Researcher: The target is an SGNH hydrolase-type esterase domain-containing protein from Bacillota, possibly just one domain of it: MRILCIGDSNTWGFDPCNGLRQENRWTKLLGQMRPKDEIIEEGMCGRTFAFEDPTCVGRCGLDSLPMLLMSHDPIDLVIVMLGTNDLKSLFHARAKAIARGARAFIREIRNPYMYRYSVPKILIIAPILLGEKIAEQEGICGDFDKESLIQSCHLGEEIEMICKEYDTAFLDAAQFANASSLDQVHMDEENHKKLSKAINDKIEKMKD

The starting binder is a nanobody, numbered sequentially rather than by an antibody scheme: EVQLVESGGGLVQAGGSLRLSCVASGISLKNQYMAWYRQPPGNERDWVATITNLAIGYADSVKGRFTVSRDNAKNTLYLQMNSLEPEDTATYYCWDIKRRIWGQGTLVTVSS

Predicted structure:
């Protein structure tokens, strides 16, 4: 299978220890577990579902989505893990509004106009929770605040409800992985490994 | 084996109050991220309130009227509901966020 993985810094593999890219990020580990598949990495730091970030051009995931789909066609499976950056205080967004970005992604990925080959299957992954120290407002990493933490806690349920409405495969990353205590946002190597195993198991169940 | 059991629902007139309880067994609620959700008749489940160790948050529709709390000694999550409105009529569920465990629900009916 050709598997397109769209995500943010937790897909790109931002290392909370040094700000560089982890070699053992979940997309790489997934490829090692699936040697017959091609893993196409499209992680980008700061990527949102649908919100335009006026402080950094190119972060709106929905705007770049057609290019990602058309550039990598043929695609068998699209995996999307987004929503963390939509929680930034700049956007003042509620989890329900953020989850509507997952709806927009599902609709665009299912648009046959994007492809010369078959429409891919979809797996939506709700992101890990923000670490609780965000509530202390100390600016540990990025522009998150207490409201970001609260909305993070129910983003997974809101995304799952969208996936059920659109008959779309869903995985909640928060069940398997945590943010690092160092920056409260990014996974360390151990948590990338845990998540890669959960995603691999989910892909196998989707073949049934 | 983990169970969450809600109680305290019932029929109440508009303007009234109720206190919901969620008793956990098989797990400790201490240090857990917990939430209340509600499902109005014929509608989708809506977020109501969240409690963590360091933060509490409420949906806009209940802010100022509802209060979430917990008693670690009784292993119980509470939702105090004041100034109830007919729009608050729903089945109320407690939710363990990371374990993704729902209670069975308790029905609250607010008559006009």
């Amino acid at each position: 299978m050709r598997i397109l993985c769209i995500g943010d810094s937790n897909t790109w593999g931002f290392d909370p220890c040094n700000g560089l890219r982890q070699e053992n990020r979940w997309t790489k580990l997934l490829g090692q577990m699936r040697p017959k598949d091609e893993i196409i990495e499209e992680g980008m730091c700061g990527r949102t579902f649908a919100f335009e970030d006026p402080t950094c051009v190119g972060r709106c995931g929905l705007d770049s989505l057609p290019m990602l789909l058309m550039s990598h066609d043929p695609i068998d499976l699209v995996i999307v893990m987004l929503g963390t950056n939509d929680l930034k205080s700049l956007f003042h967004a509620r989890a329900k509004a953020i989850a509507r970005g997952a709806r927009a992604f599902i609709r665009e990925i299912r648009n046959p106009y994007m492809y010369r080959y078959s429409v891919p299957k979809i797996l939506i992954i709700a992101p890990i929770l923000l670490g609780e120290k965000i509530a202390e407002q100390e600016g540990i990493c990025g522009d998150f605040d207490k409201e970001s933490l609260i909305q993070s806690c129910h983003l997974g349920e809101e995304i799952e409800m969208i996936c059920k409405e659109y008959d779309t495969a869903f995985l909640d990353a928060a069940q398997f992985a945590n943010a690092s205590s160092l920056d409260q946002v990014h996974m360390d190597e151990e948590n990338h490994k845990k998540l890669s195993k959960a995603i691999n198991d989910k892909i196998e169940k989707m073949k049934d | 084996e983990v169970q969450l059991v809600e109680s305290g629902g019932g029929l109440v007139q508009a303007g009234g109050s109720l206190r919901l309880s969620c008793v956990a067994s098989g797990i400790s609620l201490k240090n857990q991220y917990m939430a209340w959700y509600r499902q109005p008749p014929g509608n989708e489940r809506d977020w109501v309130a969240t409690i963590t160790n360091l933060a509490i948050g409420y949906a806009d529709s209940v802010k100022g009227r509802f209060t979430v709390s917990r008693d670690n000694a009784k292993n119980t999550l509470y939702l105090q509901m004041n100034s109830l409105e007919p729009e608050d009529t729903a089945t109320y569920y407690c939710w363990d966020i990371k374990r993704r465990i729902w209670g069975q629900g308790t029905l609250v009916t607010v008559s006009s």

Where does it sit?

Modeller: On a patch of helices and loops. The target presents Leu129, Leu149, Ile150 and Cys153 among acidic residues, including Glu132, Glu136, Glu157, Glu160 and Asp172. All structures and outcomes here come from prediction, with no binding measured. Each round is compared with the parent, the best design so far.

Researcher: What does L54Y do, in CDR2?

Modeller: It is far inferior by the score. The binder's Leu54 rests against the target's Glu132 and Glu136 and makes a backbone hydrogen bond to Glu132. Tyrosine keeps the packing and reaches the target's Lys133, but that bond disappears, as does the one from the binder's Thr52 to Glu132. The larger ring probably unsettles the loop.

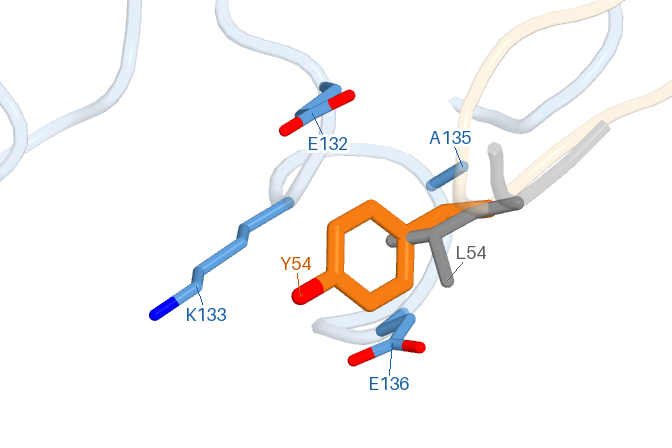
L54Y beside target Glu132, Lys133 and Glu136, with the old side chain gray, the new one orange and target residues blue. Here and below, any dashes link polar atoms that lie close in one sampled model; the text counts only contacts that most of the models share.

Researcher: And T52R, in the same loop?

Modeller: The modelled interaction gets much weaker. Threonine donates a hydrogen bond to the target's Glu132, while the arginine variant cannot be placed reliably. A positive charge near a glutamate sounds attractive, but there may be no room for so long a side chain.

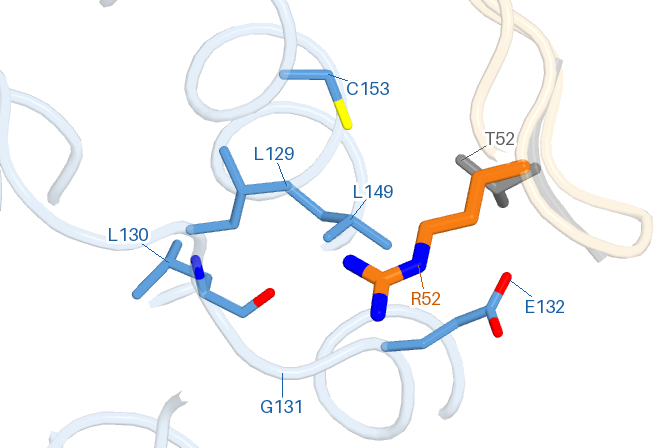
T52R laid onto the parent's pose, near target Glu132, Leu149 and Cys153.

Researcher: What about Y33N+N53K+K98Q, one swap in each CDR?

Modeller: That is greatly inferior by the score, with no dependable pose. In the parent, Tyr33 covers the target's Leu129, Glu132 and Cys153, and the backbone of Asn53 bonds to Glu132. The binder's Lys98 lies against Leu129 and hydrogen-bonds to the target's Asn178 and Ala174 backbone. All of these are disturbed together, so no single swap can be blamed.

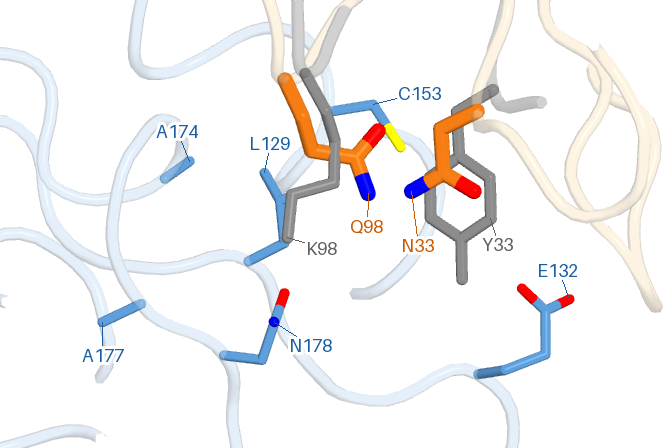
K98Q and Y33N with target Leu129, Glu132, Cys153, Ala174 and Asn178.

Researcher: Y33K alone, in CDR1?

Modeller: The score is essentially level, so the parent stays. Lysine gives up the ring's contact with the target's Glu132 but still lies along Leu129 and Cys153, and it hydrogen-bonds to the Leu130 backbone. The binder's Thr50 also picks up the target's Ile150. A long carbon chain with a polar tip can apparently stand in for tyrosine.

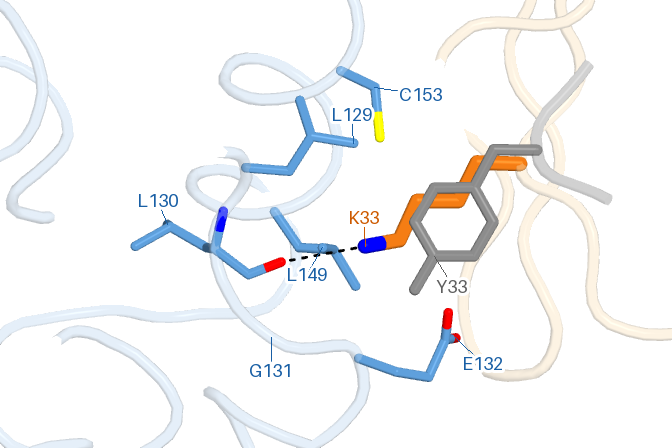
Y33K among target Leu129, Leu130, Glu132 and Cys153.

Researcher: How does R100D fare, in CDR3?

Modeller: The modelled interaction weakens sharply. The binder's Arg100 forms salt bridges with the target's Glu157, Glu160 and Asp172 and leans on Gln175. Aspartate holds no lasting contact, and the nanobody adopts another pose. The likely cause is that repulsion replaces attraction at this acidic cluster.

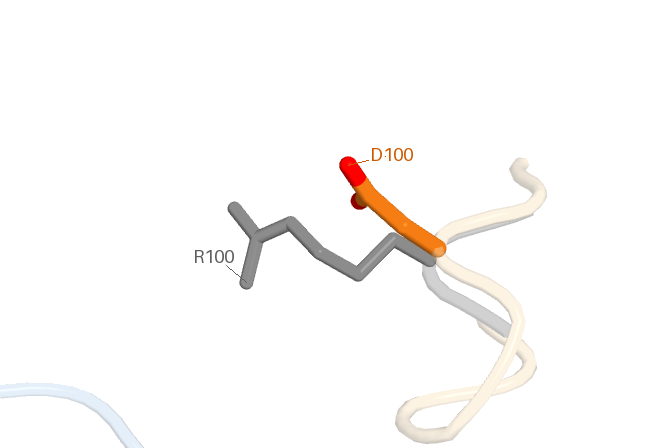
R100D with the parent laid onto the new pose, and no target residue near enough to draw.

Researcher: Take T50R+I56P, in CDR2, together with I97N in CDR3.

Modeller: By the score, T50R+I56P+I97N is far inferior. The parent's Thr50 and Ile97 both sit against the target's Cys153, while its Ile56 only grazes Ile150. The variant has no trustworthy pose. Crowding by arginine, a backbone constrained by proline and lost hydrophobic contact are all plausible, and this round cannot separate them.

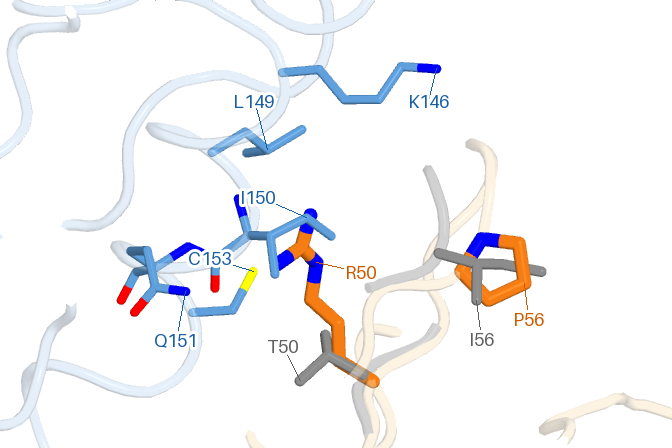
T50R and I56P laid onto the parent's pose, near target Leu149, Ile150 and Cys153.

Researcher: What happens with T52V?

Modeller: The modelled interaction gets stronger, and this becomes the parent. Valine is about threonine's size, with a methyl replacing the hydroxyl. It trades the hydrogen bond to the target's Glu132 for packing against Glu132 and Leu149. The binder's Tyr33 gains hydrogen bonds to the target's Leu130 and Glu132 backbone, and its Tyr37 gains one to Glu157.

There are losses too: the binder's Asn53 and Leu54 give up their backbone bonds to Glu132, and its Trp47 leaves the target's Ile150. I infer that a compact nonpolar group beside Leu149 is worth more than the old bonding pattern.

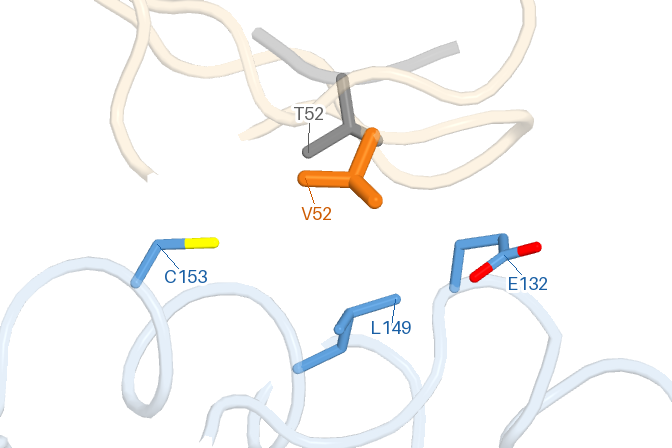
T52V beside target Glu132, Leu149 and Cys153.

Researcher: With Val52 in place, what does G57N do in CDR2?

Modeller: It is inferior by the score, by a wide margin. Glycine only brushes the target's Ile150, and asparagine presses against it. However, the binder's Thr50 loses Ile150, its Ala55 loses the target's Lys146, and its Lys98 loses Leu129. Adding a side chain here seems to nudge the binder away from contacts elsewhere.

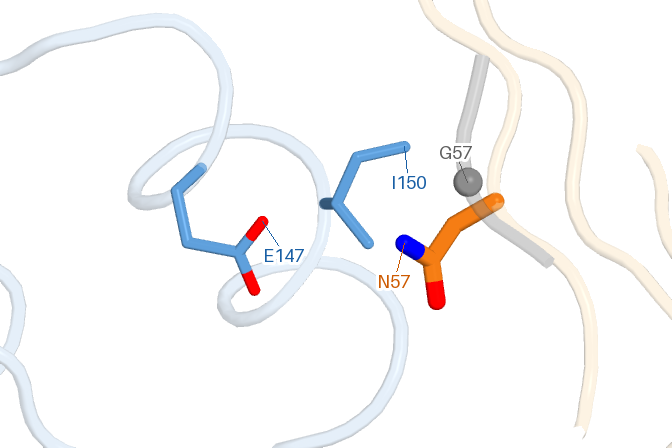
G57N near target Glu147 and Ile150.

Researcher: And K30E+Q32S+N53R, across CDR1 and CDR2?

Modeller: This is superior by the score, and all three swaps carry forward. Binder positions 30 and 32 have no persistent target contact before or after. Asn53, which in the parent hydrogen-bonds to the target's Glu136, becomes an arginine that forms a salt bridge with it and lies along Glu132 and Lys133. That brings it close to the like charge of Lys133. The salt bridge is a plausible source of the gain, but no variant isolates it.

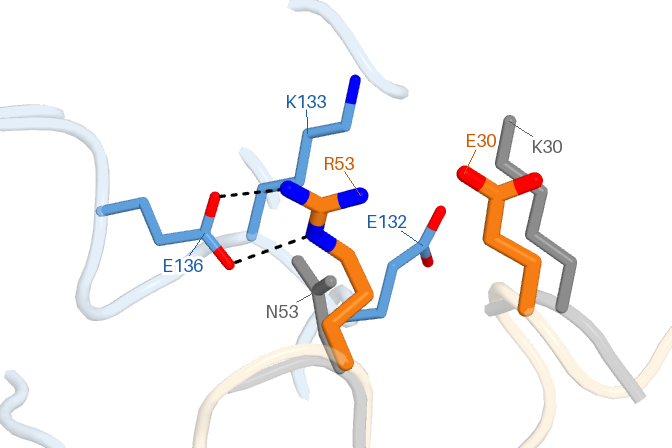
N53R and K30E, with target Glu132, Lys133 and Glu136.

Researcher: What about Y33L on that parent?

Modeller: The modelled interaction becomes much weaker. Leucine touches only the target's Glu132, losing tyrosine's packing on Leu129 and Cys153 and its hydrogen bonds to the target backbone. The binder's Tyr37 also slips from hydrogen-bonding with Glu157 to simple packing. New contacts, including a salt bridge from the binder's Asp60 to the target's Arg94, do not compensate. Since lysine is tolerated in an earlier parent, position 33 seems to need reach and a polar tip.

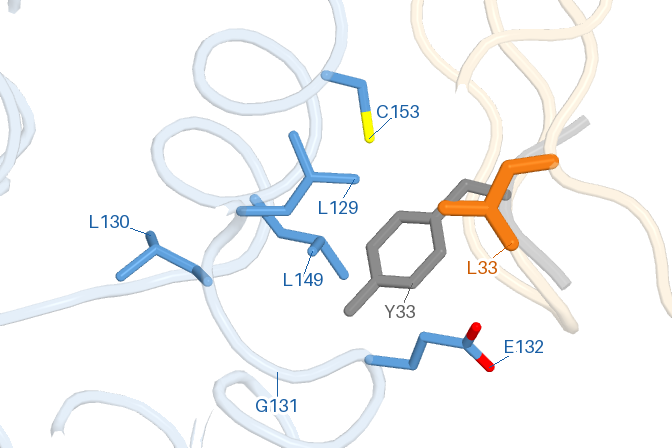
Y33L among target Leu129, Leu130, Glu132 and Cys153.

Researcher: L54I?

Modeller: The modelled interaction is about unchanged, and Leu54 stays. Both side chains rest on the target's Glu136. Set beside the tyrosine result, this suggests that a medium aliphatic residue fits, whichever way it branches.

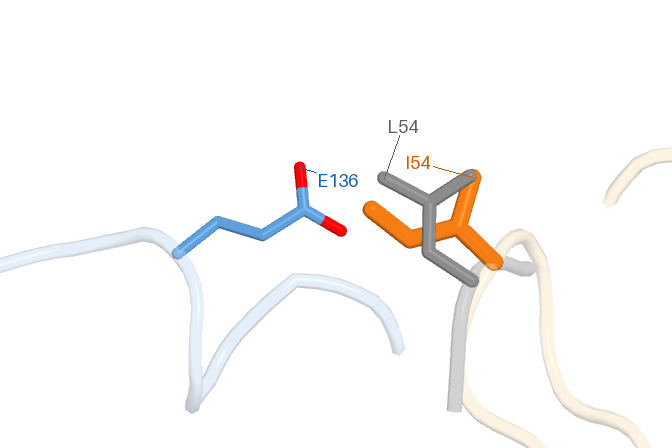
L54I next to target Glu136.

Researcher: How about T50N?

Modeller: The score marks it as far inferior. Asparagine keeps threonine's packing on the target's Ile150 and Cys153 and adds a hydrogen bond to the Ile150 backbone. Elsewhere, the binder's Asp60 and Arg100 gain salt bridges to the target's Arg94 and Glu157. Meanwhile its Asn31 loses Glu132, its Tyr37 loses the bond to Glu157, and its Lys98 loses one to the target's Ala177 backbone. This mixed exchange does not explain so large a drop, though an amide may be costly to bury against nonpolar residues.

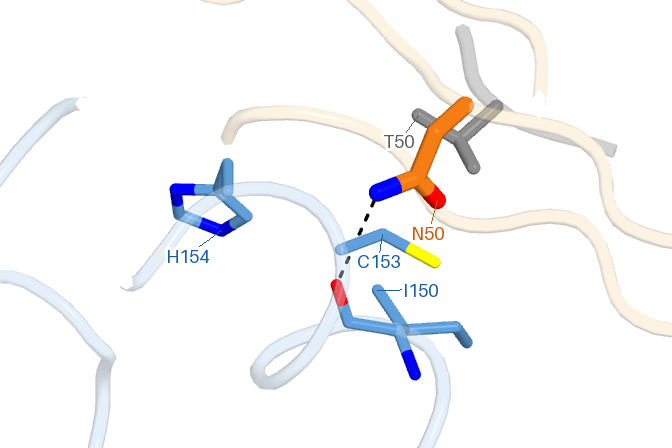
T50N beside target Ile150, Cys153 and His154.

Researcher: What comes of L54F+I56T+R100Q?

Modeller: A much weaker modelled interaction, with no reliable placement. In the parent, Leu54 meets the target's Glu136, Ile56 skims Lys146 and Ile150, and Arg100 pairs with Glu160 and Asp172. Neutral glutamine cannot make those salt bridges, and phenylalanine puts a ring at position 54 again. Either could matter, judging by earlier rounds, but the effects are entangled.

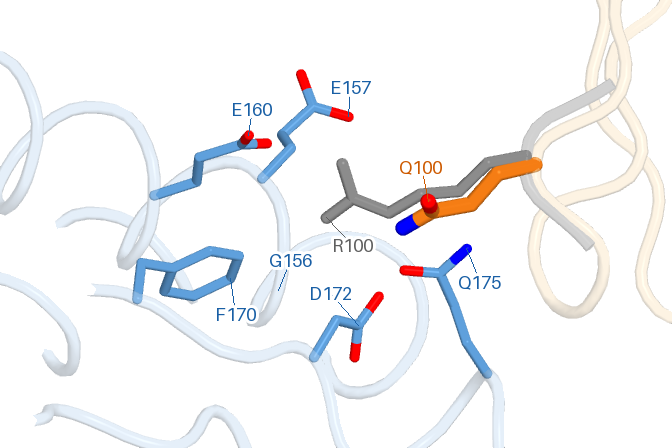
R100Q laid onto the parent's pose, near target Glu157, Glu160, Asp172 and Gln175.

Researcher: And I97L, in CDR3?

Modeller: It is comparable by the score, so Ile97 remains. Leucine keeps the target's Cys153 and adds Leu129, while the binder's Ala55 gains Leu149 and Ile150. In exchange, the binder's Lys98 loses its bonds to the Ala174 and Ala177 backbone, and its Arg100 stops packing against Asp172. The gains and losses appear to cancel.

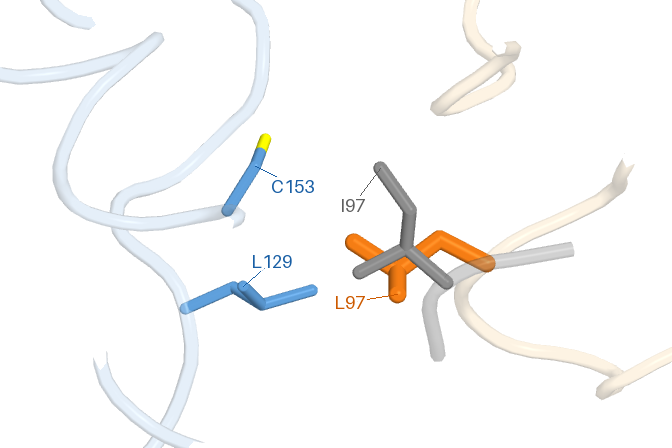
I97L with target Leu129 and Cys153.

Researcher: What does V52Y do?

Modeller: The modelled interaction gets far weaker. Valine nestles against the target's Glu132 and Leu149, whereas tyrosine leaves the pose uncertain. As with arginine, the simplest reading is that the side chain is too big for the space.

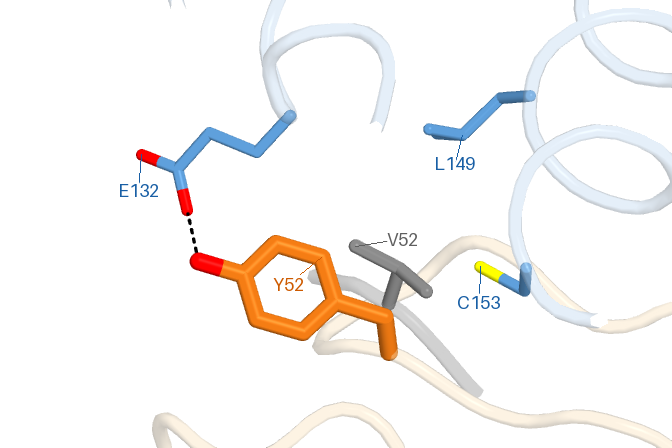
V52Y near target Glu132, Leu149 and Cys153.

Researcher: Which design is best overall?

Modeller: The one carrying K30E+Q32S+T52V+N53R, which is far superior to the start by the score and has a confidently predicted interface: EVQLVESGGGLVQAGGSLRLSCVASGISLENSYMAWYRQPPGNERDWVATIVRLAIGYADSVKGRFTVSRDNAKNTLYLQMNSLEPEDTATYYCWDIKRRIWGQGTLVTVSS

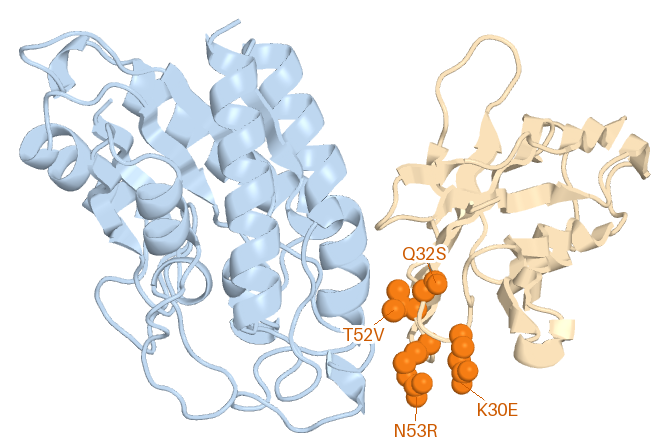
The final complex, with the target pale blue, the binder pale orange and the side chains that differ from the start as orange spheres.

Researcher: So what does this target want from a binder?

Modeller: The predictions favor a closely fitted, mostly nonpolar centre with positive charges at its acidic edges. In the centre, the binder's Trp47, Thr50, Val52 and Ile97 cover the target's Leu149, Ile150, Cys153 and His154. Position 52 does best small and hydrophobic, 50 prefers threonine to asparagine, and 97 accepts isoleucine or leucine. Position 33 suits a long side chain that can hydrogen-bond to the target backbone.

At one edge, the binder's Arg100 meets the target's Glu160 and Asp172, with its Tyr37 bonding to Glu157 and its Lys98 to Asn178 and nearby backbone. At the other, Arg53 and an aliphatic residue at 54 meet the target's Glu136, although Lys98 and Arg53 are never tested alone.

The predictions argue against bulk at 52, an aromatic ring at 54, leucine at 33, asparagine in place of Gly57 and a negative charge at 100.